The starting design is a 120-residue nanobody that rests against a Clostridium helix-turn-helix protein, using all three CDRs and part of its framework. The target sequence may be just one domain of that protein.

Target: MNNLIKQYREKAGLTQQEMAKQLKIAVSTYNMIENGKRGISLYNAKRISVLLKVSIDDLFFKKVVHK

Starting design: EVQLVESGGGLVQPGRSLTLSCAASGFTFSSYIMGWYRQAPGKQRELVAAIEDDHELLIDSVRGRFTISRDNAKNSIYLQMNSLRPEDTALYYCARLRKNGELNPRYIDWGQGTQVTVSS

Co-folded model of the target and the binder:
Amino acid sequence: MNNLIKQYREKAGLTQQEMAKQLKIAVSTYNMIENGKRGISLYNAKRISVLLKVSIDDLFFKKVVHK
Amino acid sequence: EVQLVESGGGLVQPGRSLTLSCAASGFTFSSYIMGWYRQAPGKQRELVAAIEDDHELLIDSVRGRFTISRDNAKNSIYLQMNSLRPEDTALYYCARLRKNGELNPRYIDWGQGTQVTVSS
Repeated sequence: MNNLIKQYREKAGLTQQEMAKQLKIAVSTYNMIENGKRGISLYNAKRISVLLKVSIDDLFFKKVVHK
Repeated sequence: EVQLVESGGGLVQPGRSLTLSCAASGFTFSSYIMGWYRQAPGKQRELVAAIEDDHELLIDSVRGRFTISRDNAKNSIYLQMNSLRPEDTALYYCARLRKNGELNPRYIDWGQGTQVTVSS
């Protein structure tokens, strides 16, 4: 798992289309970012963190440790 | 081997300034998002600032007081801390985050940290 965008997006009750609209990018581009198929700039990572009201660290940088 | 060495911490009075430095080696420095984290006693390590190329990010509690900058010729990042407050007291860590525009593992490389103590 490359990021936690999907988890937090679903908690916020937002669709991928709504996210893409607010970011002013194609839904297909947003989908690729959310599924870890496309890299994201720090600028766009910040915009997503604002939309989802979650720290950029939690979404993109914090190490996720599993058993 | 990735190495991140922080310096510039110290004991200062409220309202004063400090500049933290981080010297990086063992990787292509300009290809990575770099950042500063801090850990206050009894708290979790938190992101303070990050920088990618010319784009900087600062958390709300330090915006307007702190500035992050990068010098690729010296493989270094800096944190200018102005108007320091007691709540800024923490161990400050340099961090290598993910590569610019690339998928990365969720692994962060850390330095050893430099202590900043703000007290009257």

Every effect on binding described here, like every structure, comes from calculation rather than experiment. Numbering is sequential along each chain, with no antibody scheme, and residues are the binder's unless labelled as the target's.

In CDR2, A50 and E52 lie against target L42, with E52 hydrogen-bonded to its backbone, while L57 covers target K46 and I56. I33 of CDR1 and L97 of CDR3 meet target F61, and R106 bonds to the nearby target backbone. Framework residues Y37 and L47 hold target D57, while R63 sits near the like charge of target K46.

## Variant 1: CDR2 and CDR3

With H55F+L97I+L103T, computed binding goes up, and this becomes the working design. H55 only grazes target L42, whereas F55 lies against target L42 and Y43, a plausible home for a nonpolar ring. The pose shifts, T103 reaches target G36 and R38, and I97 keeps leucine's contact with target F61. No single replacement can take the credit.

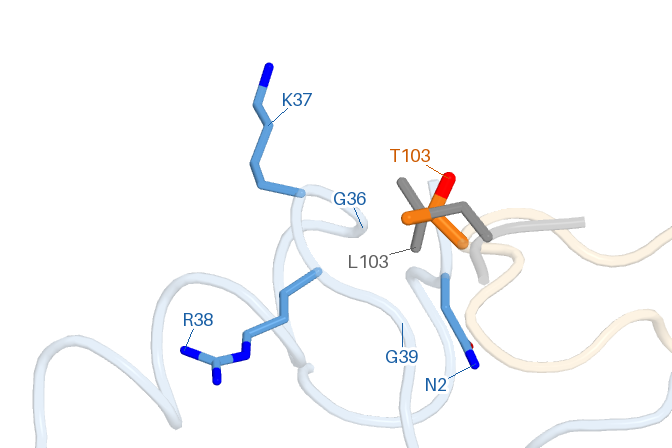
L103T near target N2 and G36 to G39, with the old side chain gray, the new one orange and target residues blue. In every panel, a dashed line is a polar contact in that particular model; the text goes by what most predictions agree on, which may be fewer bonds.

## Variant 2: all three CDRs

I33V+F55L+N104D is predicted to be very damaging, and no reliable pose emerges. In the working design I33 and F55 both touch target L42, so shrinking them may loosen that patch, though the new charge at 104 could also matter.

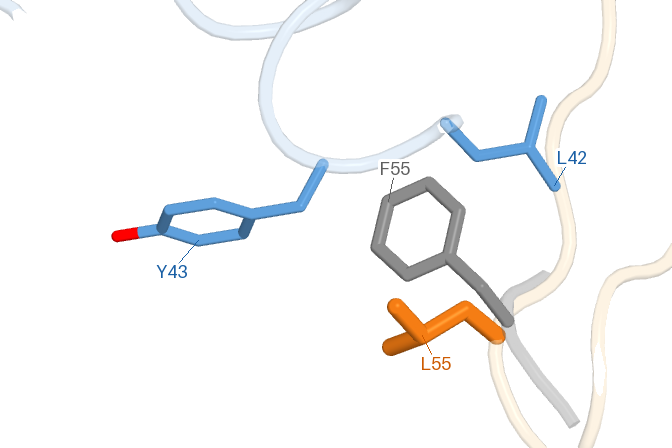
F55L beside target L42 and Y43.

## Variant 3: positions 103 and 108

Predicted affinity is far lower with T103D+I108H, and the binder cannot be placed with confidence. T103 normally meets target G36 and R38, and I108 meets target F61. A more polar neighbour may suit that phenyl ring poorly, but the two effects cannot be separated.

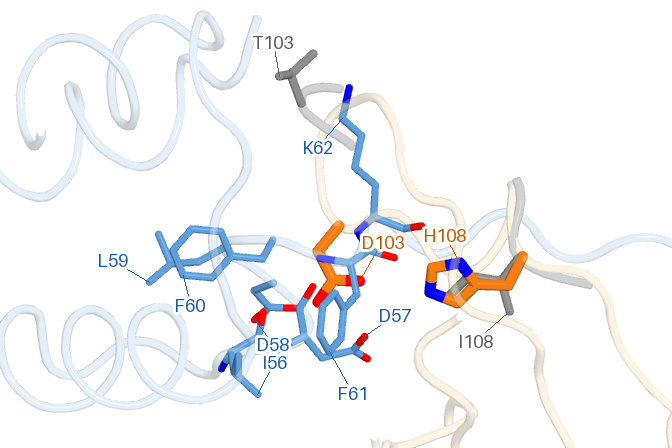
T103D+I108H overlaid on the working design's pose, with target I56 to K62.

## Variant 4: positions 50, 51 and 106

A50S+I51F+R106E sends computed binding sharply down and leaves the pose uncertain. Beforehand, A50 sits against target L42, I51 only brushes it, and R106 has no consistent partner. A hydroxyl beside that leucine is one possible cost, alongside the added bulk and reversed charge.

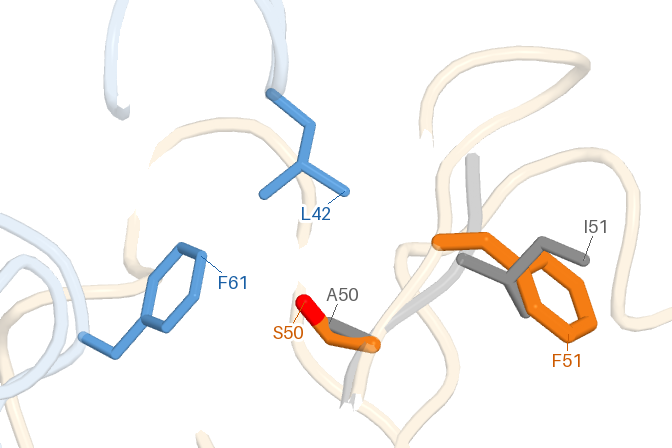
A50S+I51F overlaid on the working design's pose, with target L42 and F61.

## Variant 5: position 52

E52M alone is predicted to be damaging, with no dependable pose. Glutamate both touches target L42 and hydrogen-bonds to its backbone. Methionine has similar reach but is a poor acceptor, which suggests that the bond matters.

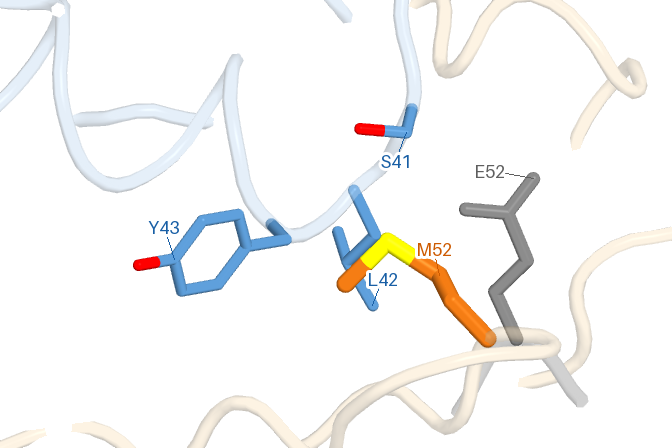
E52M overlaid on the working design's pose, with target S41, L42 and Y43.

## Variant 6: position 103

T103Y is predicted to be tolerated, with essentially no change, and is not carried forward. Tyrosine keeps threonine's contacts with target G36 and R38, adds target K37 and G39, and bonds to the backbone of target G36. Why these additions bring no gain is unclear.

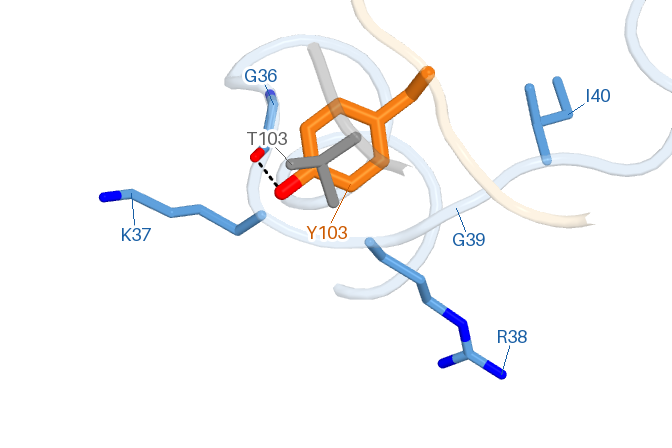
T103Y beside target G36 to I40.

## Variant 7: positions 52 and 55

For E52R+F55L, predicted affinity is much lower and no pose is trustworthy. Arginine cannot accept a hydrogen bond from the backbone of target L42, and leucine offers target L42 and Y43 less surface than phenylalanine. Either could contribute.

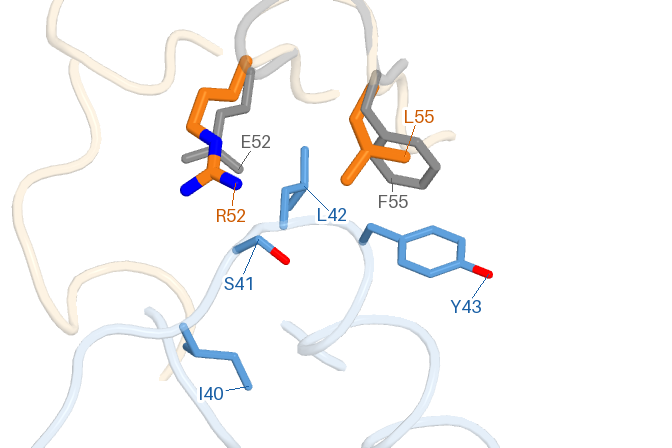
E52R+F55L overlaid on the working design's pose, with target I40 to Y43.

## Variant 8: positions 52 and 97

With E52F+I97Y, computed binding goes down steeply, and the binder finds no convincing position. Phenylalanine cannot reproduce glutamate's bond to the backbone of target L42, and tyrosine may crowd the place where I97 meets target F61.

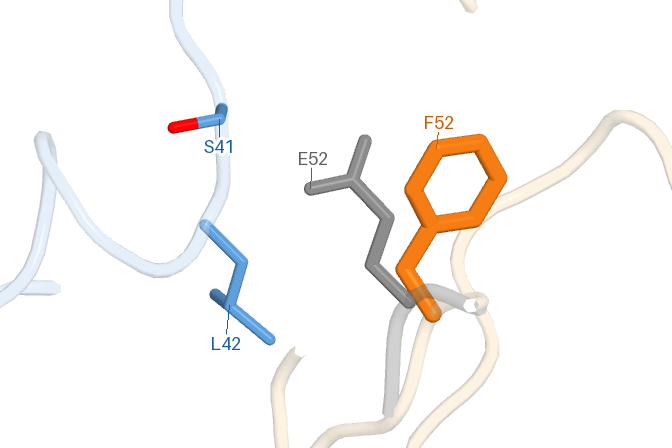
E52F overlaid on the working design's pose, with target S41 and L42.

## Variant 9: across CDR2

A50W+E52T+L57V is predicted to be severely damaging, leaving no credible pose. All three original side chains touch target L42, and L57 also reaches target K46. Greatly enlarging one while shortening the others probably spoils the fit around the target leucine.

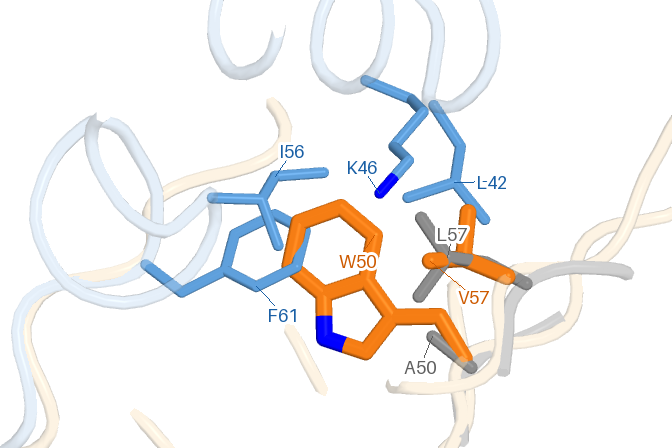
A50W+L57V overlaid on the working design's pose, with target L42, K46, I56 and F61.

## Variant 10: position 98

R98G is predicted to be advantageous and joins the working design. Arginine's bond to the backbone of target F60 disappears, and glycine has no lasting contact of its own, but the pose shifts. G101 now pairs backbone to backbone with target I40, the L47 backbone bonds to target D57, and E52 meets target S41.

In exchange, I33, Y37 and T103 lose their packing against target L42, D57 and R38, respectively. Glycine's small size and flexibility may let CDR3 settle along the target's main chain.

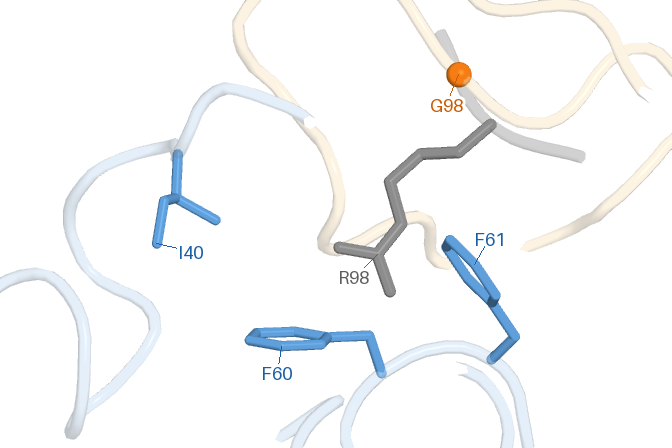
R98G with target I40, F60 and F61.

## Variant 11: positions 55 and 101

Predicted affinity is lower with F55S+G101Y. Serine hardly reaches target L42 and Y43, the likeliest cost. Y101 keeps the backbone bond to target I40 and adds contact with target S41, but E102 and L47 lose their backbone bonds to target I40 and D57, respectively.

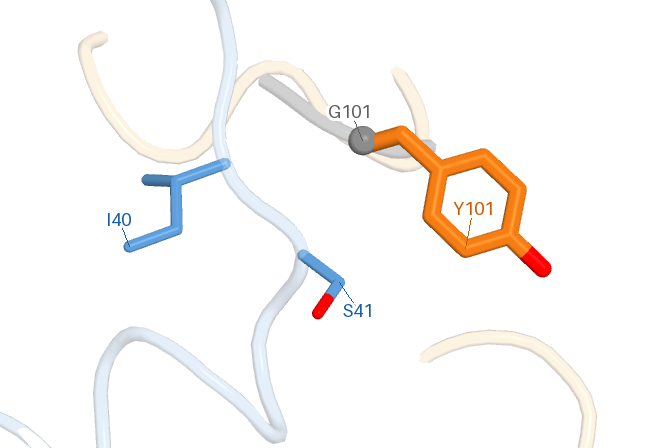
G101Y beside target I40 and S41.

## Variant 12: positions 104, 106 and 107

N104F+R106A+Y107P brings computed binding down. Position 104 leaves target N2 for a hydrophobic patch of target L42, A45, I56 and F60, while 106 and 107 make little contact before or after. The pose shifts, and L47, I97 and T103 lose their packing against target D57, F61 and L42, respectively. The new ring may gain its seat at their expense.

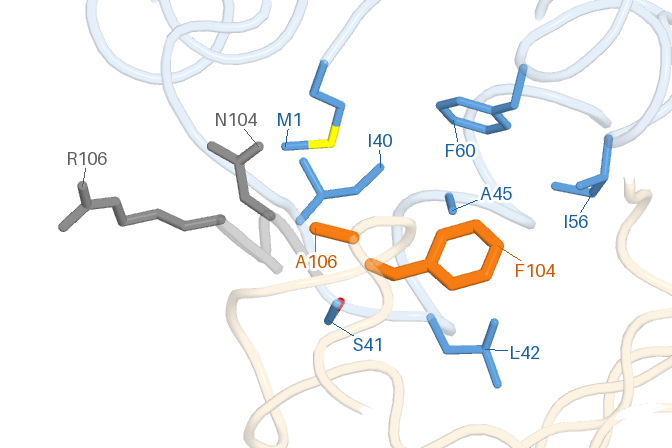
N104F+R106A with the old binder overlaid on the new pose, near target M1, L42, A45, I56 and F60.

## Variant 13: position 55

With F55H, restoring the starting residue, predicted affinity is far lower. Histidine still touches target Y43 but lets go of target L42. Farther off, I108 leaves target F61 and L47 loses its bond to target D57. This isolates the value of F55, and suggests that a ring here must also be nonpolar.

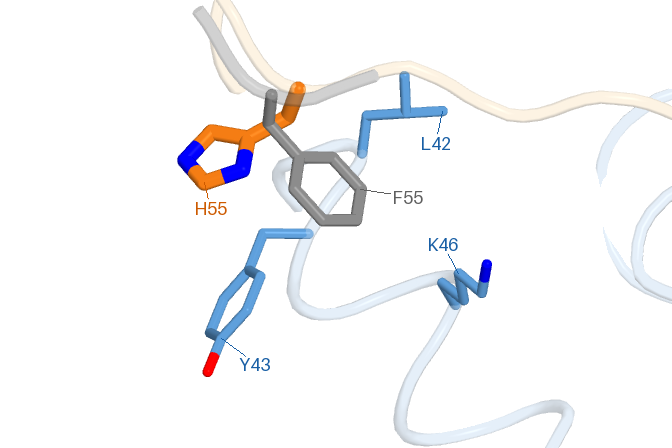
F55H beside target L42, Y43 and K46.

## Variant 14: positions 51, 57 and 104

I51G+L57I+N104R is predicted to be highly damaging, and the pose is unresolved. L57 spans target L42, K46 and I56, where a differently branched side chain may fit badly. Glycine at 51 could also loosen CDR2, and arginine adds bulk and charge near target N2.

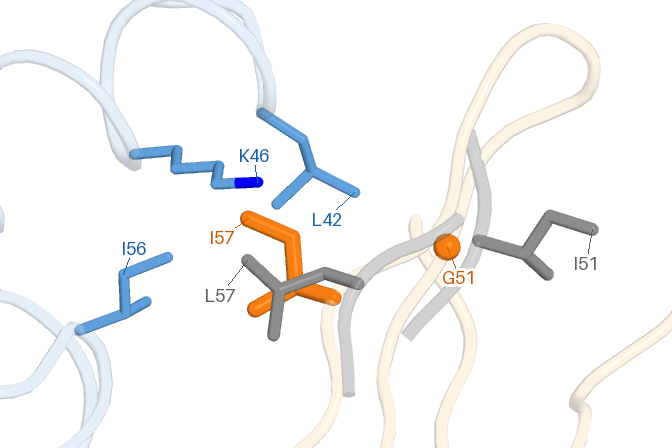
I51G+L57I with target L42, K46 and I56.

## Variant 15: positions 97 and 101

Computed binding goes up with I97L+G101R, and both enter the working design. L97 still meets target F61, and R101 keeps the backbone pairing with target I40. The gains appear elsewhere, as Y37 closes on target D57 and Y107 on target K67. The benefit may therefore be indirect, and cannot be assigned to either replacement.

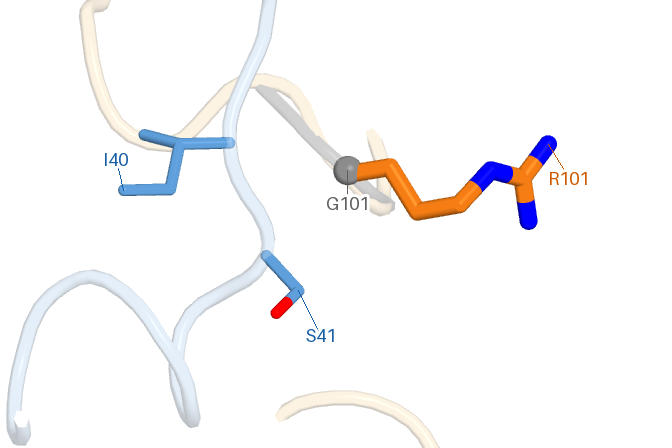
G101R beside target I40 and S41.

## Variant 16: positions 57, 102 and 107

L57N+E102K+Y107N leaves predicted affinity much lower. N57 gains a hydrogen bond to target K46 but gives up target L42, as does T103. K102 loses the backbone pairing with target I40, and N107 drops tyrosine's contacts with target V65 and K67. The new polar bond apparently cannot offset these losses.

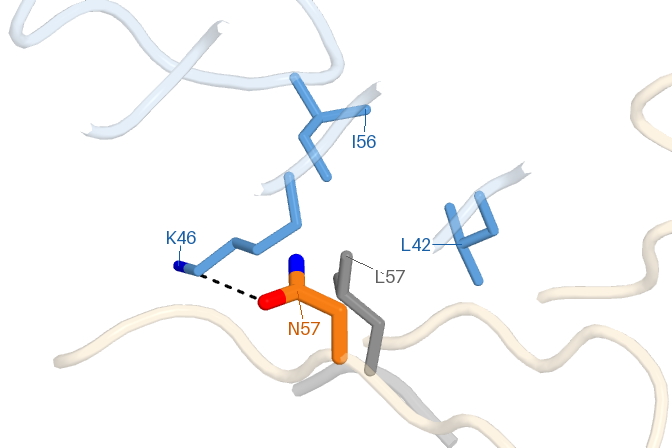
L57N beside target L42, K46 and I56.

## Variant 17: positions 52, 101 and 109

With E52L+R101G+D109G, computed binding goes far down and no reliable pose remains. Leucine cannot make glutamate's bond to the backbone of target L42, and D109G removes an acid beside target K67. Glycine at 101 pairs with target I40 in earlier designs, so it seems a less likely cause.

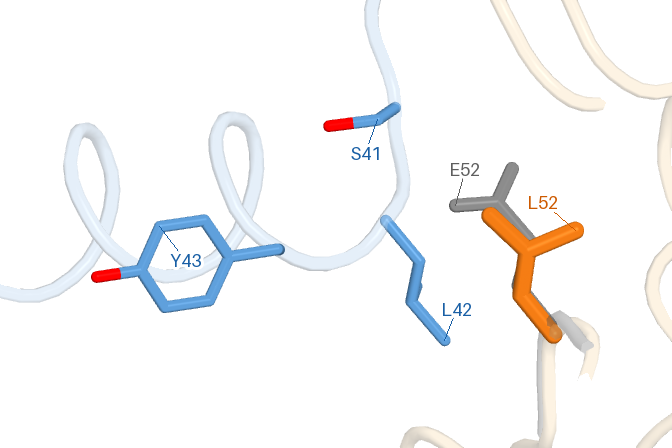
E52L overlaid on the working design's pose, with target S41, L42 and Y43.

## Variant 18: positions 104, 107 and 108

N104D+Y107N+I108V is predicted to be strongly damaging. Position 104 stays marginal, but N107 loses target V65 and K67, and V108 keeps target F61 without reaching target V64. T103 also releases target L42. Despite new contacts from P105 and R106, the smaller side chains seem to hold the target's tail less well.

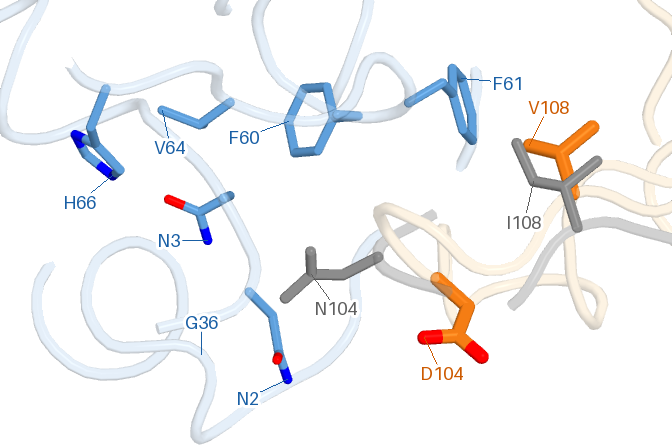
N104D+I108V near target N2, N3, F60, F61 and V64.

## The final design

Variant 15 is the best overall, differing from the start by H55F+R98G+G101R+L103T. Its predicted affinity is far higher than the starting design's, although confidence in the modelled interface is only moderate.

Final design: EVQLVESGGGLVQPGRSLTLSCAASGFTFSSYIMGWYRQAPGKQRELVAAIEDDFELLIDSVRGRFTISRDNAKNSIYLQMNSLRPEDTALYYCARLGKNRETNPRYIDWGQGTQVTVSS

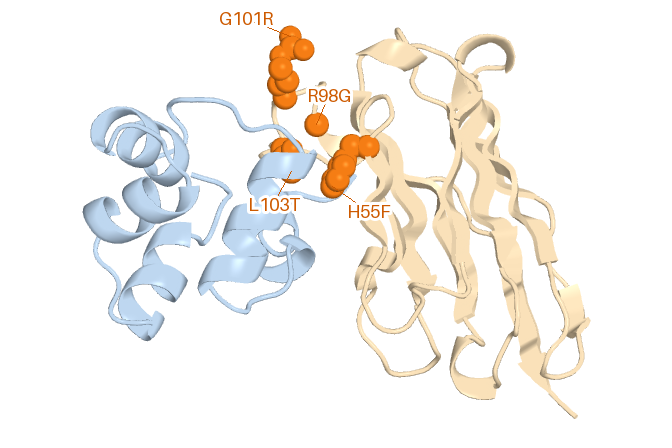
The final complex, with the target pale blue, the binder pale orange and side chains that differ from the start as orange spheres.

## What this target wants

The predictions favor a close nonpolar fit around target L42: a small A50, a phenyl ring at 55 and leucine at 57, with E52 bonding to the target backbone. The evidence is clearest for F55 and E52, since each is replaced alone.

In CDR3 they favor glycine at 98, which appears to let residues 101 to 103 pair with the backbone of target I40. T103 then nestles among target L42, A45, F60 and F61. Aliphatic side chains at 97 and 108 cover target F61, while Y107, D109 and framework W110 follow the target's tail from V65 to K67. Y37 and L47 hold target D57.

The predictions argue against removing the acid at 52 or making 55 smaller or more polar. Less certainly, because those replacements come in combinations, they also disfavor altering A50 or L57 and trimming Y107 or I108. Extra contacts from a bulky side chain do not by themselves raise computed binding.